# Antibody variants against ribosomal protein eL30

The target is archaeal large ribosomal subunit protein eL30: MSVDVNRAIRTAMQTGKVVIGSKRTIKACEKGEAKLVIVASNCPEEIIERIKKTGVPIFYHVLPGIELGAACGKPFSIAAMAVIDEGDSNILGVLESG

The starting Fv, with heavy (HC) and light (LC) chains each numbered sequentially: VH: QVQLQESGPGLVKPSETLSLTCTVSGFSIRFFAWHWVRQAPGKGLEWLGVIYPDGDTDYNTPFTSRLTISVDTSKNQFSLKLSSVTAADTAVYYCARFSTDGRLHWGQGTLVTVSS VL: EIVLTQSPDFQSVTPKEKVTITCRASQSIDTSLHWYQQKPDQSPKLLIKHASELASGIPSRFSGSGSGTDFTLTINSLEAEDAATYYCQQFYDDEYTFGQGTKLEIK

Modelled complex:
């Protein structure tokens, strides 16, 4: 089943725990709290380098940071975000092989 | 259930290329970093290299000229090629996923013997 | 390249004793070090992440400490099931190298 990623993110934000922003995302990954990272299409490479070394799975979103922020209902750009608790969302389903 | 399974020839002749494939089930391979590790009989773990979701690779220094790690997303597999092998390359080879969230996935391991 | 040197290579230990294993890095790696346990004929298991953080599901008798070049894995009150080989692994640079291993056996 395909996952509506933007809807799943909003559900995870409402019913689970999601941290937003590159610094908080890196911290959550390094602490082992993150189950999934979502990065904007224009996420700076240095941020991706820090995240990918943690082994937390990375979903590369098609939207750039400004549009990803808007899709999450935020008035600011989001370069990276981490799902700590998916709540009622199916966001972790993006990782499953079809 | 996530599973990793190594496959490939168990015997390789000296000077030839050792080729192994890791088949991943449960997860789509493209979102994760994947590692190769080996363990010579009676010896410790030796990290060989990693391929990241963006396609970048990092190799352990002694292997940079001989090692290639690649991904085939259509088959949900990643592979190792180690060229110009000698008896010193005889080992159990593991494919693995390392994660700070405490979920480790290791393959069962496959013994590769380098011998005439 | 970063070389990790563990001490001791081998130790015969008595149940309930405190066991200390060290890992020394050839240059500073801050806290970018993991500890693994490998039991015979099994794949390795993560014990300690980032030098001192206990991995999920690992008993509290395991602890880690250190930063920079000197790191310690401690088992407070060894149990029979802890007989295994222990490895440190660094992830500070673009390589994920392991130490040579420390084998613990029960007396």
């Amino acid at each position: 089943m395909s996952v509506d990623v933007n809807r799943a993110i909003r559900t995870a934000m409402q019913t689970g725990k999601v941290v937003i922003g590159s610094k908080r995302t890196i911290k959550a990954c390094e602490k082992g709290e993150a189950k999934l990272v979502i990065v904007a299409s224009n996420c700076p490479e240095e941020i991706i380098e820090r995240i990918k070394k943690t082994g937390v799975p990375i979903f590369y979103h098609v939207l750039p940071g400004i549009e990803l922020g808007a899709a999450c209902g935020k008035p600011f750009s989001i370069a990276a975000m981490a799902v700590i608790d998916e709540g009622d969302s199916n966001i972790l389903g993006v990782l499953e092989s079809g | 259930q996530v599973q990793l399974q190594e496959s490939g020839p168990g015997l390789v002749k000296p000077s030839e290329t050792l080729s192994l494939t890791c088949t991943v089930s449960g997860f789509s391979i493209r979102f994760f970093a994947w590692h190769w590790v080996r363990q010579a009989p009676g010896k410790g773990l030796e990290w060989l290299g990693v391929i990241y979701p963006d396609g970048d690779t990092d190799y352990n220094t002694p292997f940079t000229s001989r090692l290639t790690i690649s991904v085939d997303t259509s088959k949900n597999q990643f592979s190792l090629k180690l060229s110009s092998v000698t008896a010193a390359d005889t080992a159990v080879y593991y494919c693995a996923r390392f994660s700070t969230d405490g979920r480790l996935h290791w393959g069962q391991g496959t013994l590769v013997t380098v011998s005439s | 390249e970063i070389v990790l040197t563990q001490s001791p290579d081998f130790q015969s230990v008595t149940p309930k004793e405190k066991v200390t294993i060290t890992c020394r890095a050839s240059q500073s790696i801050d806290t970018s070090l993991h500890w693994y346990q490998q039991k015979p004929d099994q794949s390795p298991k993560l014990l300690i992440k980032h030098a001192s953080e206990l991995a999920s599901g690992i008993p509290s008798r395991f602890s880690g400490s250190g930063s920079g070049t000197d790191f310690t894995l401690t088992i407070n009150s060894l149990e029979a099931e802890d007989a295994a080989t222990y490895y440190c692994q660094q992830f500070y640079d673009d390589e994920y190298t392991f130490g040579q291993g420390t084998k613990l056996e029960i007396k």

All structures and binding effects described here come from computation, not measurement.

## Variant 1

Q: How does HC F31H/S99N compare with the starting design?

A: Predicted binding is greatly reduced. In the starting design, HC Phe31 hydrogen-bonds backbone to backbone with target Ile58 and packs against Ile58, Phe59 and Leu95, while HC Ser99 rests on target Gly55. Histidine makes the ring polar, and asparagine needs more room than serine. The variant has no reliable bound model, and this comparison cannot separate the mutations.

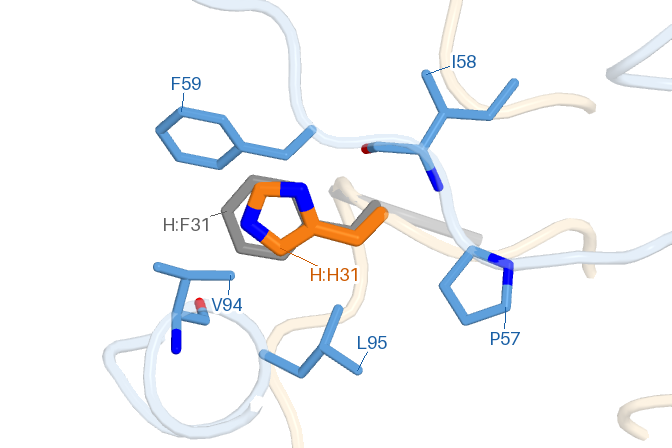
HC F31H beside target Ile58, Phe59 and Leu95, with the old side chain gray, the new one orange and target residues blue. Each close-up shows one of several predicted models, with close polar atoms joined by dashes; a bond that most other predictions lack is treated as absent in the text.

## Variant 2

Q: What happens with HC S99D/D101N, both in CDR-H3?

A: It scores far below the starting design, which remains the current lead. The pair removes a negative charge from HC Asp101, which only grazes target Gly32 and Ala34, and places one at HC position 99, against target Gly55. A carboxylate there may lose contact with water without gaining a partner.

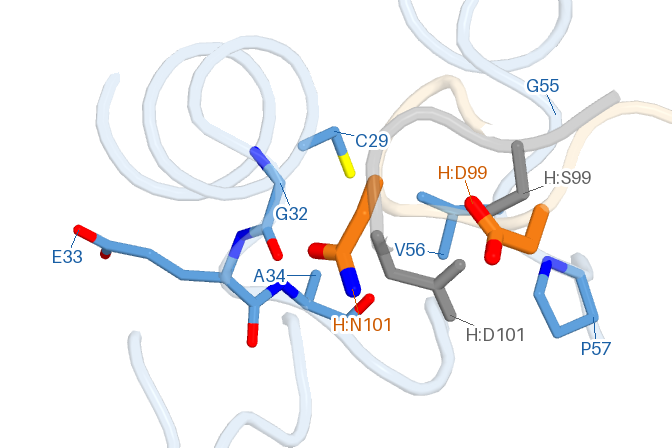
HC S99D/D101N laid onto the current lead's pose, near target Gly32, Ala34 and Gly55.

## Variant 3

Q: HC T100Q exchanges one polar residue for another. What is the effect?

A: The modelled interaction gets much weaker. HC Thr100 hydrogen-bonds to the backbone of target Cys29 and Thr54, and also meets Thr54 through packing and a main-chain hydrogen bond. Glutamine's polar group lies farther out, so it probably cannot reproduce this close fit.

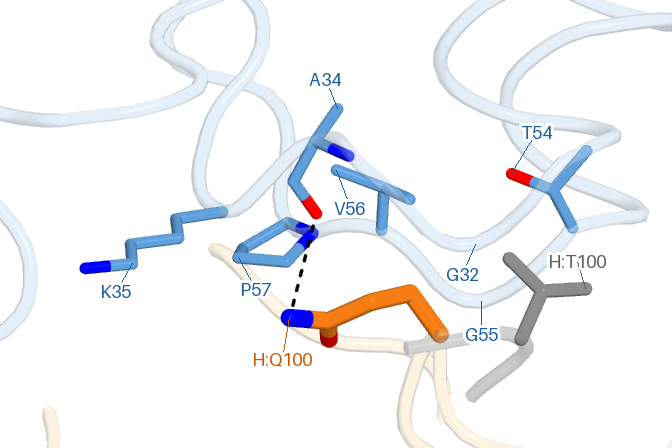
HC T100Q with target Gly32, Thr54, Gly55 and Val56.

## Variant 4

Q: How do the larger side chains of HC Y52W/S99L fare?

A: They sharply reduce predicted binding. In the current lead, HC Tyr52 of CDR-H2 lies against target Lys52 and Lys53, and HC Ser99 meets target Gly55. Either replacement could crowd its site, but without a dependable model of the complex, that is an inference.

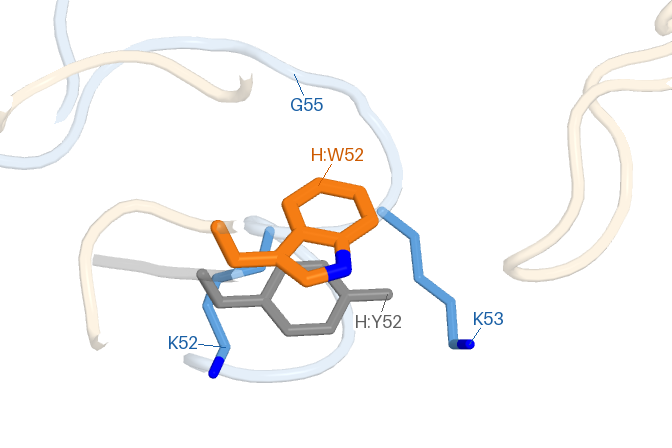
HC Y52W with target Lys52, Lys53 and Gly55.

## Variant 5

Q: HC F32T/T100Y removes an aromatic ring from CDR-H1 and adds one to CDR-H3. What follows?

A: The variant falls far below the current lead. HC Phe32 covers target Pro57 and Leu95, a nonpolar surface that threonine would cover less fully. Tyrosine, meanwhile, is unlikely to put its hydroxyl where HC Thr100 bonds to the target backbone. Either loss might be responsible.

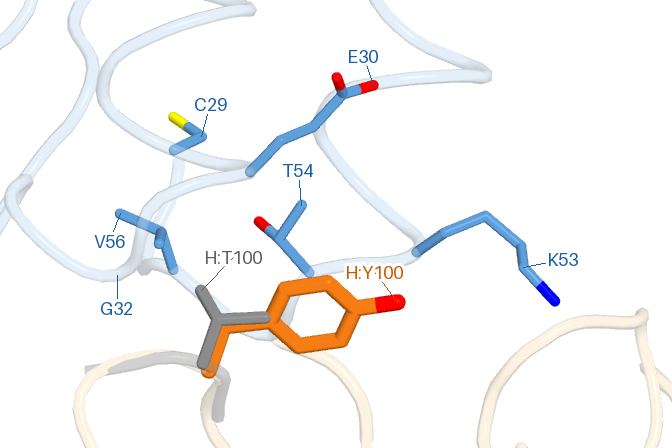
HC T100Y among target Cys29, Glu30, Lys53 and Thr54.

## Variant 6

Q: What does making CDR-H2 less polar with HC Y52F/D56L do?

A: Predicted binding drops steeply. Phenylalanine keeps the ring of HC Tyr52 but lacks its hydroxyl. Leucine cannot form the salt bridge that HC Asp56 makes with target Lys52, although it removes a like charge near target Glu45 and Glu49. The bridge may outweigh that repulsion, or the hydroxyl may matter.

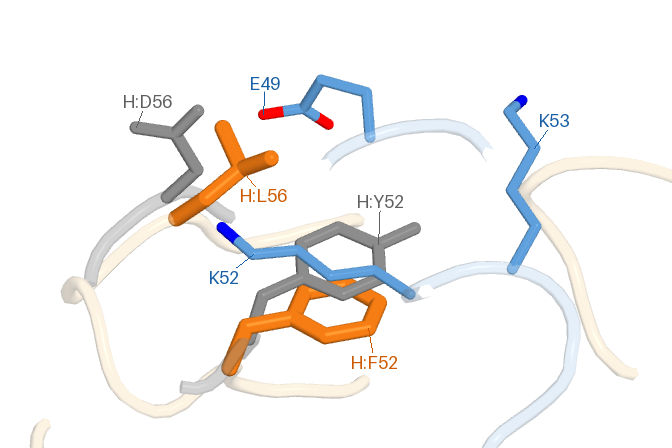
HC Y52F/D56L with target Glu49, Lys52 and Lys53.

## Variant 7

Q: Where does HC F31Y/D54S stand?

A: It scores far below the current lead. Tyrosine adds a hydroxyl to the ring that contacts target Ile58, Phe59 and Leu95. Serine removes the charge of HC Asp54, which sits near target Glu49 but forms a salt bridge with Lys52. Crowding and lost attraction are both plausible causes.

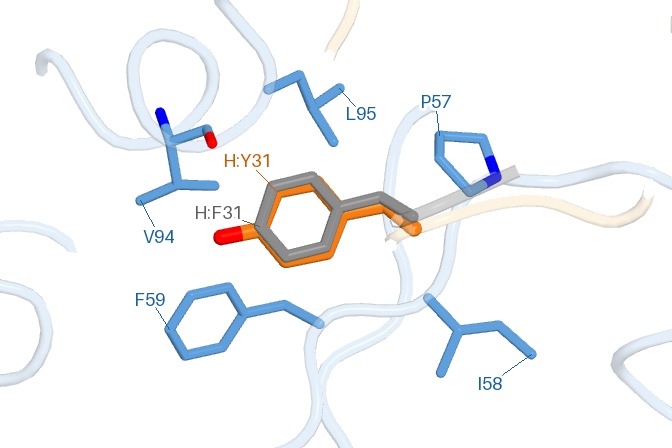
HC F31Y superimposed on the current lead's pose, with target Ile58, Phe59 and Leu95.

## Variant 8

Q: HC Y52D/LC Y96E introduces acidic residues near the target's lysines. What is the result?

A: The modelled interaction is far weaker. The mutations remove HC Tyr52, which leans on target Lys52 and Lys53, and LC Tyr96, which just brushes target Lys53. Lysine has a long hydrocarbon stem as well as a charged tip, so opposite charge may be a poor substitute for a ring's packing.

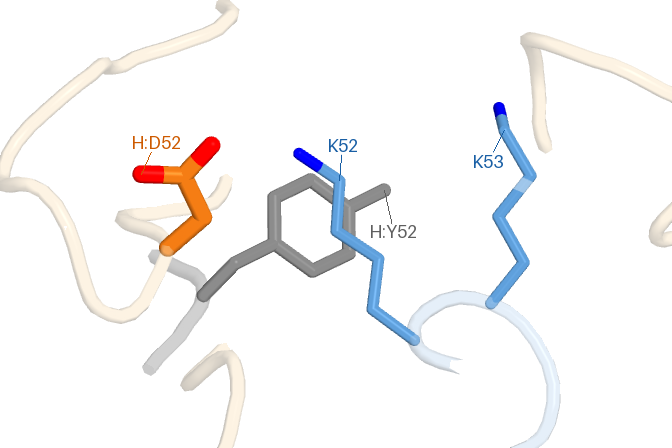
HC Y52D placed on the current lead's pose, beside target Lys52 and Lys53.

## Variant 9

Q: What happens with HC Y52G alone?

A: Predicted binding is again greatly reduced. Glycine leaves no side chain to lie against target Lys52 and Lys53, and it may also loosen the loop. This single mutation shows that HC Tyr52 matters in the predictions, probably through packing, loop shape or both.

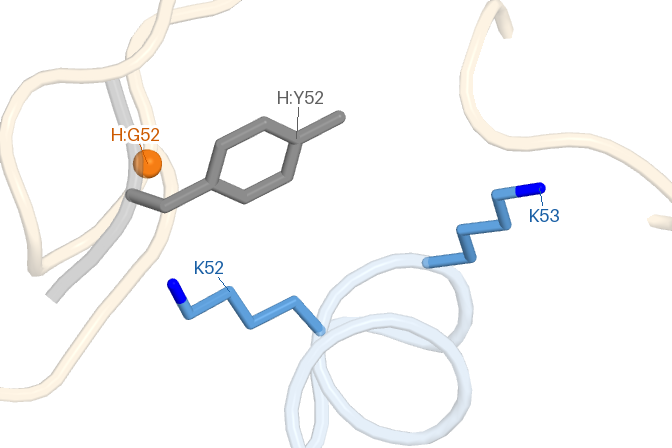
HC Y52G with target Lys52 and Lys53.

## Variant 10

Q: How does HC S99L do by itself?

A: It lands far below the current lead, so it could account for variant 4 without the tryptophan. Because target Gly55 has no side chain, HC Ser99 sits directly against the target backbone. Leucine is probably too bulky for so close an approach, though no trustworthy bound structure confirms this.

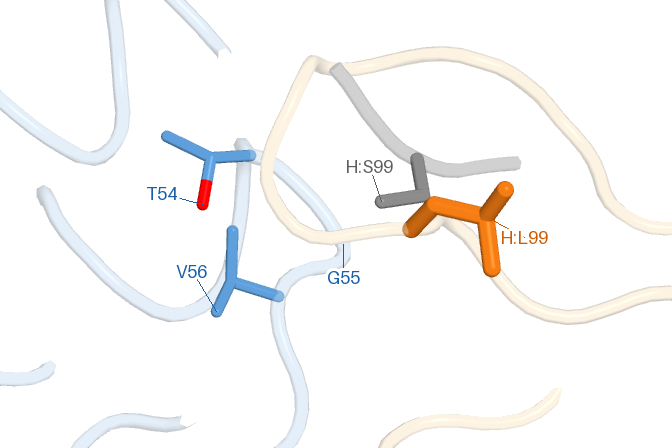
HC S99L laid onto the current lead's pose, with target Thr54, Gly55 and Val56.

## Variant 11

Q: What is the effect of HC F31I/D54N?

A: A much weaker modelled interaction results. Isoleucine is hydrophobic but lacks the flat ring that HC Phe31 presents to target Phe59 and Leu95. Asparagine is about the size of HC Asp54 but cannot form its salt bridge with target Lys52. That charge is also lost in variant 7, yet neither variant isolates it.

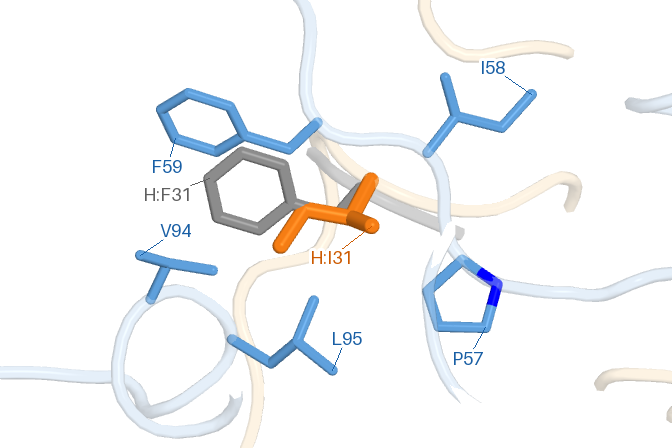
HC F31I overlaid on the current lead's pose, with target Ile58, Phe59 and Leu95.

## Variant 12

Q: How does HC F32Y/S99R compare?

A: Predicted binding falls a long way. Tyrosine adds a hydroxyl where HC Phe32 meets target Pro57 and Leu95, and arginine brings a long, charged side chain to the contact with target Gly55. Crowding at HC position 99 would fit the earlier results, leaving the tyrosine's own effect unknown.

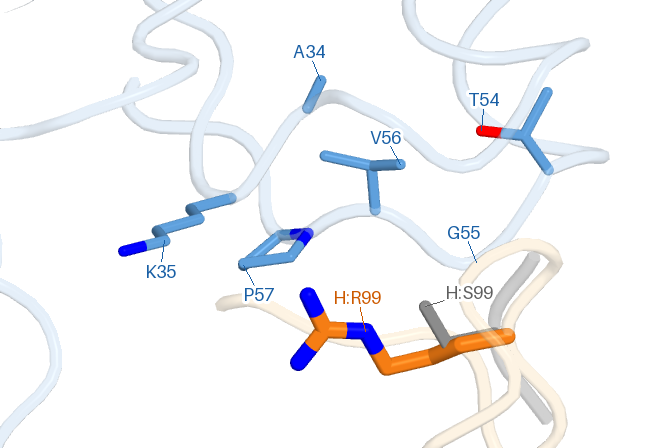
HC S99R with target Lys35, Gly55 and Pro57.

## Variant 13

Q: What does HC F98N, in CDR-H3, do?

A: The variant scores far below the current lead, still the starting design. HC Phe98 makes only glancing contact with target Gly55, so its contacts do not explain the loss. The ring may instead support the loop that positions HC Ser99 and Thr100.

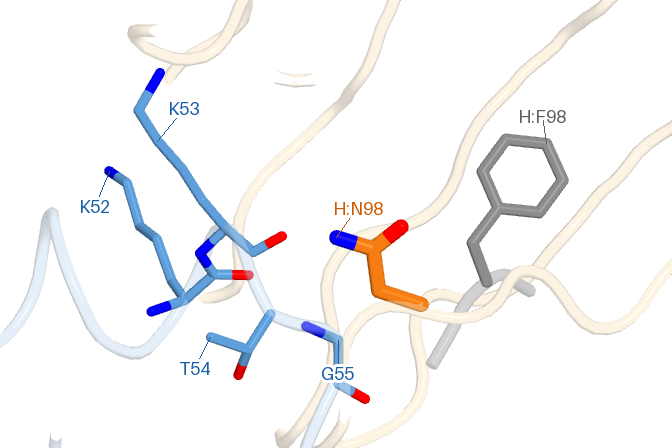
HC F98N set onto the current lead's pose, near target Lys53, Thr54 and Gly55.

## Variant 14

Q: How does HC F31H do by itself?

A: Predicted binding is greatly improved, and this variant becomes the current lead. HC His31 keeps the main-chain hydrogen bond with target Ile58 and the packing against Phe59 and Leu95. It gives up packing on target Ile58 but adds hydrogen bonds to the backbone of Ile58 and Val94.

Histidine probably suits this site because it offers a flat ring for the nonpolar side chains and nitrogens for the backbone beside them. The result also points to HC S99N as the damaging mutation in variant 1.

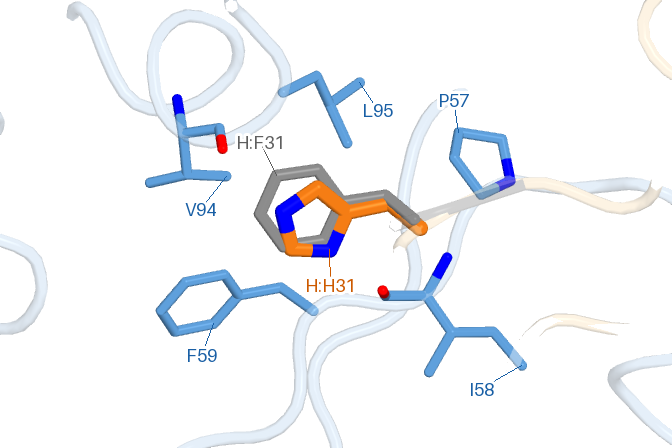
HC F31H with target Ile58, Phe59, Val94 and Leu95.

## Variant 15

Q: With HC His31 carried forward, what does HC S28Q/LC D94L do?

A: The modelled interaction gets stronger, and both mutations join the current lead. HC Gln28 retains serine's main-chain hydrogen bond with target Leu95, packs against Glu96 instead of Ser97, and adds hydrogen bonds to the backbone of Val94 and Glu96. LC Leu94 loses aspartate's salt bridge with target Lys53, but still lies against that lysine and now contacts Thr54 too.

Elsewhere, HC Asp101 gains packing against target Gly32, while HC Thr100 loses its side-chain hydrogen bond to the backbone of target Thr54. Glutamine's reach, leucine's nonpolar surface or both could explain the net gain.

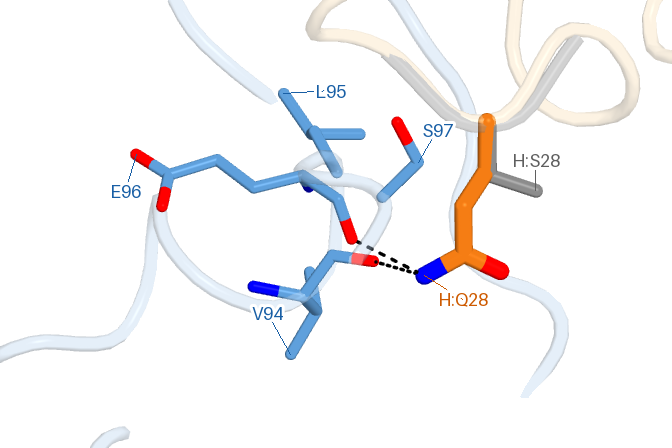
HC S28Q with target Val94, Leu95, Glu96 and Ser97.

## Variant 16

Q: What happens when HC Q28S/LC Y96W is applied to the current lead?

A: Predicted binding is sharply reduced, so neither mutation is kept. HC Ser28 holds the main-chain bond with target Leu95 and returns to Ser97, but loses glutamine's hydrogen bonds to Val94 and Glu96. LC Tyr96 lightly contacts target Lys53 and Thr54, whereas tryptophan makes no consistent contact.

The packing of HC Ser99 on target Gly55 and of HC Asp101 on target Gly32 also disappears. Tryptophan may disturb CDR-H3, so the loss cannot be assigned to the serine alone.

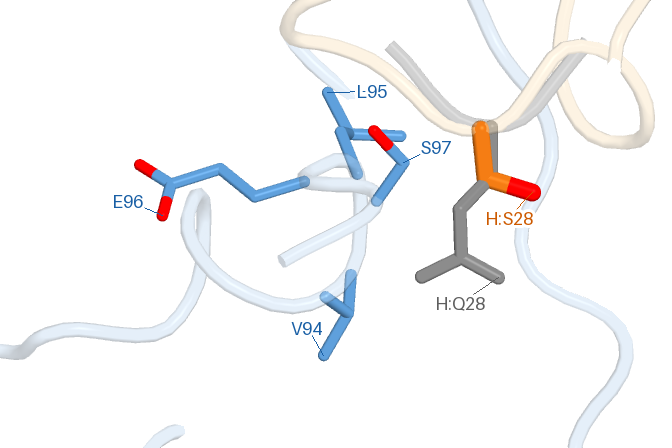
HC Q28S with target Val94, Leu95, Glu96 and Ser97.

## What the predictions favor

The best design overall is variant 15, which carries HC S28Q/F31H and LC D94L and scores far above the start: VH: QVQLQESGPGLVKPSETLSLTCTVSGFQIRHFAWHWVRQAPGKGLEWLGVIYPDGDTDYNTPFTSRLTISVDTSKNQFSLKLSSVTAADTAVYYCARFSTDGRLHWGQGTLVTVSS VL: EIVLTQSPDFQSVTPKEKVTITCRASQSIDTSLHWYQQKPDQSPKLLIKHASELASGIPSRFSGSGSGTDFTLTINSLEAEDAATYYCQQFYDLEYTFGQGTKLEIK

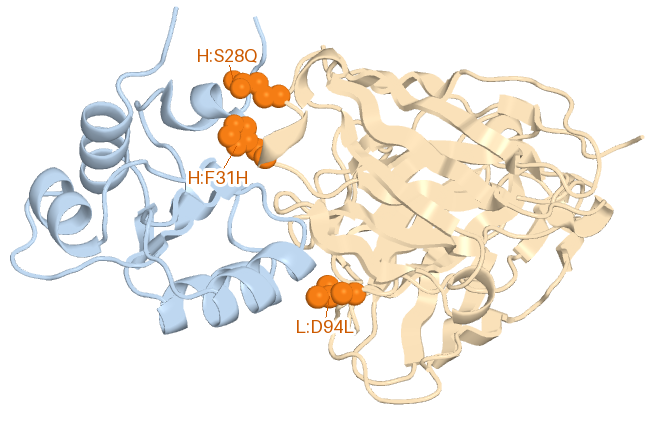
The whole final complex, with the target pale blue, the binder pale orange and the side chains that differ from the start as orange spheres.

The predictions favor a binder that hydrogen-bonds to this target's exposed backbone while packing against the side chains around it. In CDR-H1, the clearest preference is for a polar ring, HC His31, beside target Ile58, Phe59 and Leu95. HC Phe32 covers target Pro57 and Leu95, and the long amide of HC Gln28 reaches the backbone of target Val94 and Glu96. That glutamine and the nonpolar LC Leu94, against target Lys53 and Thr54, are favored as a pair.

Around target Lys52 and Lys53, the best model combines an aromatic ring with acids: HC Tyr52 supplies packing, HC Asp54 and Asp56 form salt bridges with target Lys52, and HC Asp58 pairs with target Lys53. In CDR-H3, the predictions favor the small HC Ser99 against target Gly55, the short hydroxyl-bearing HC Thr100 by target Cys29 and Thr54, and the aromatic HC Phe98 despite its slight contact.

The changes to avoid are larger side chains at HC positions 99 and 100 and loss of the rings at HC positions 52 and 98. Removing the charge of HC Asp54 or Asp56 also looks unfavorable, although that evidence comes only from paired mutations.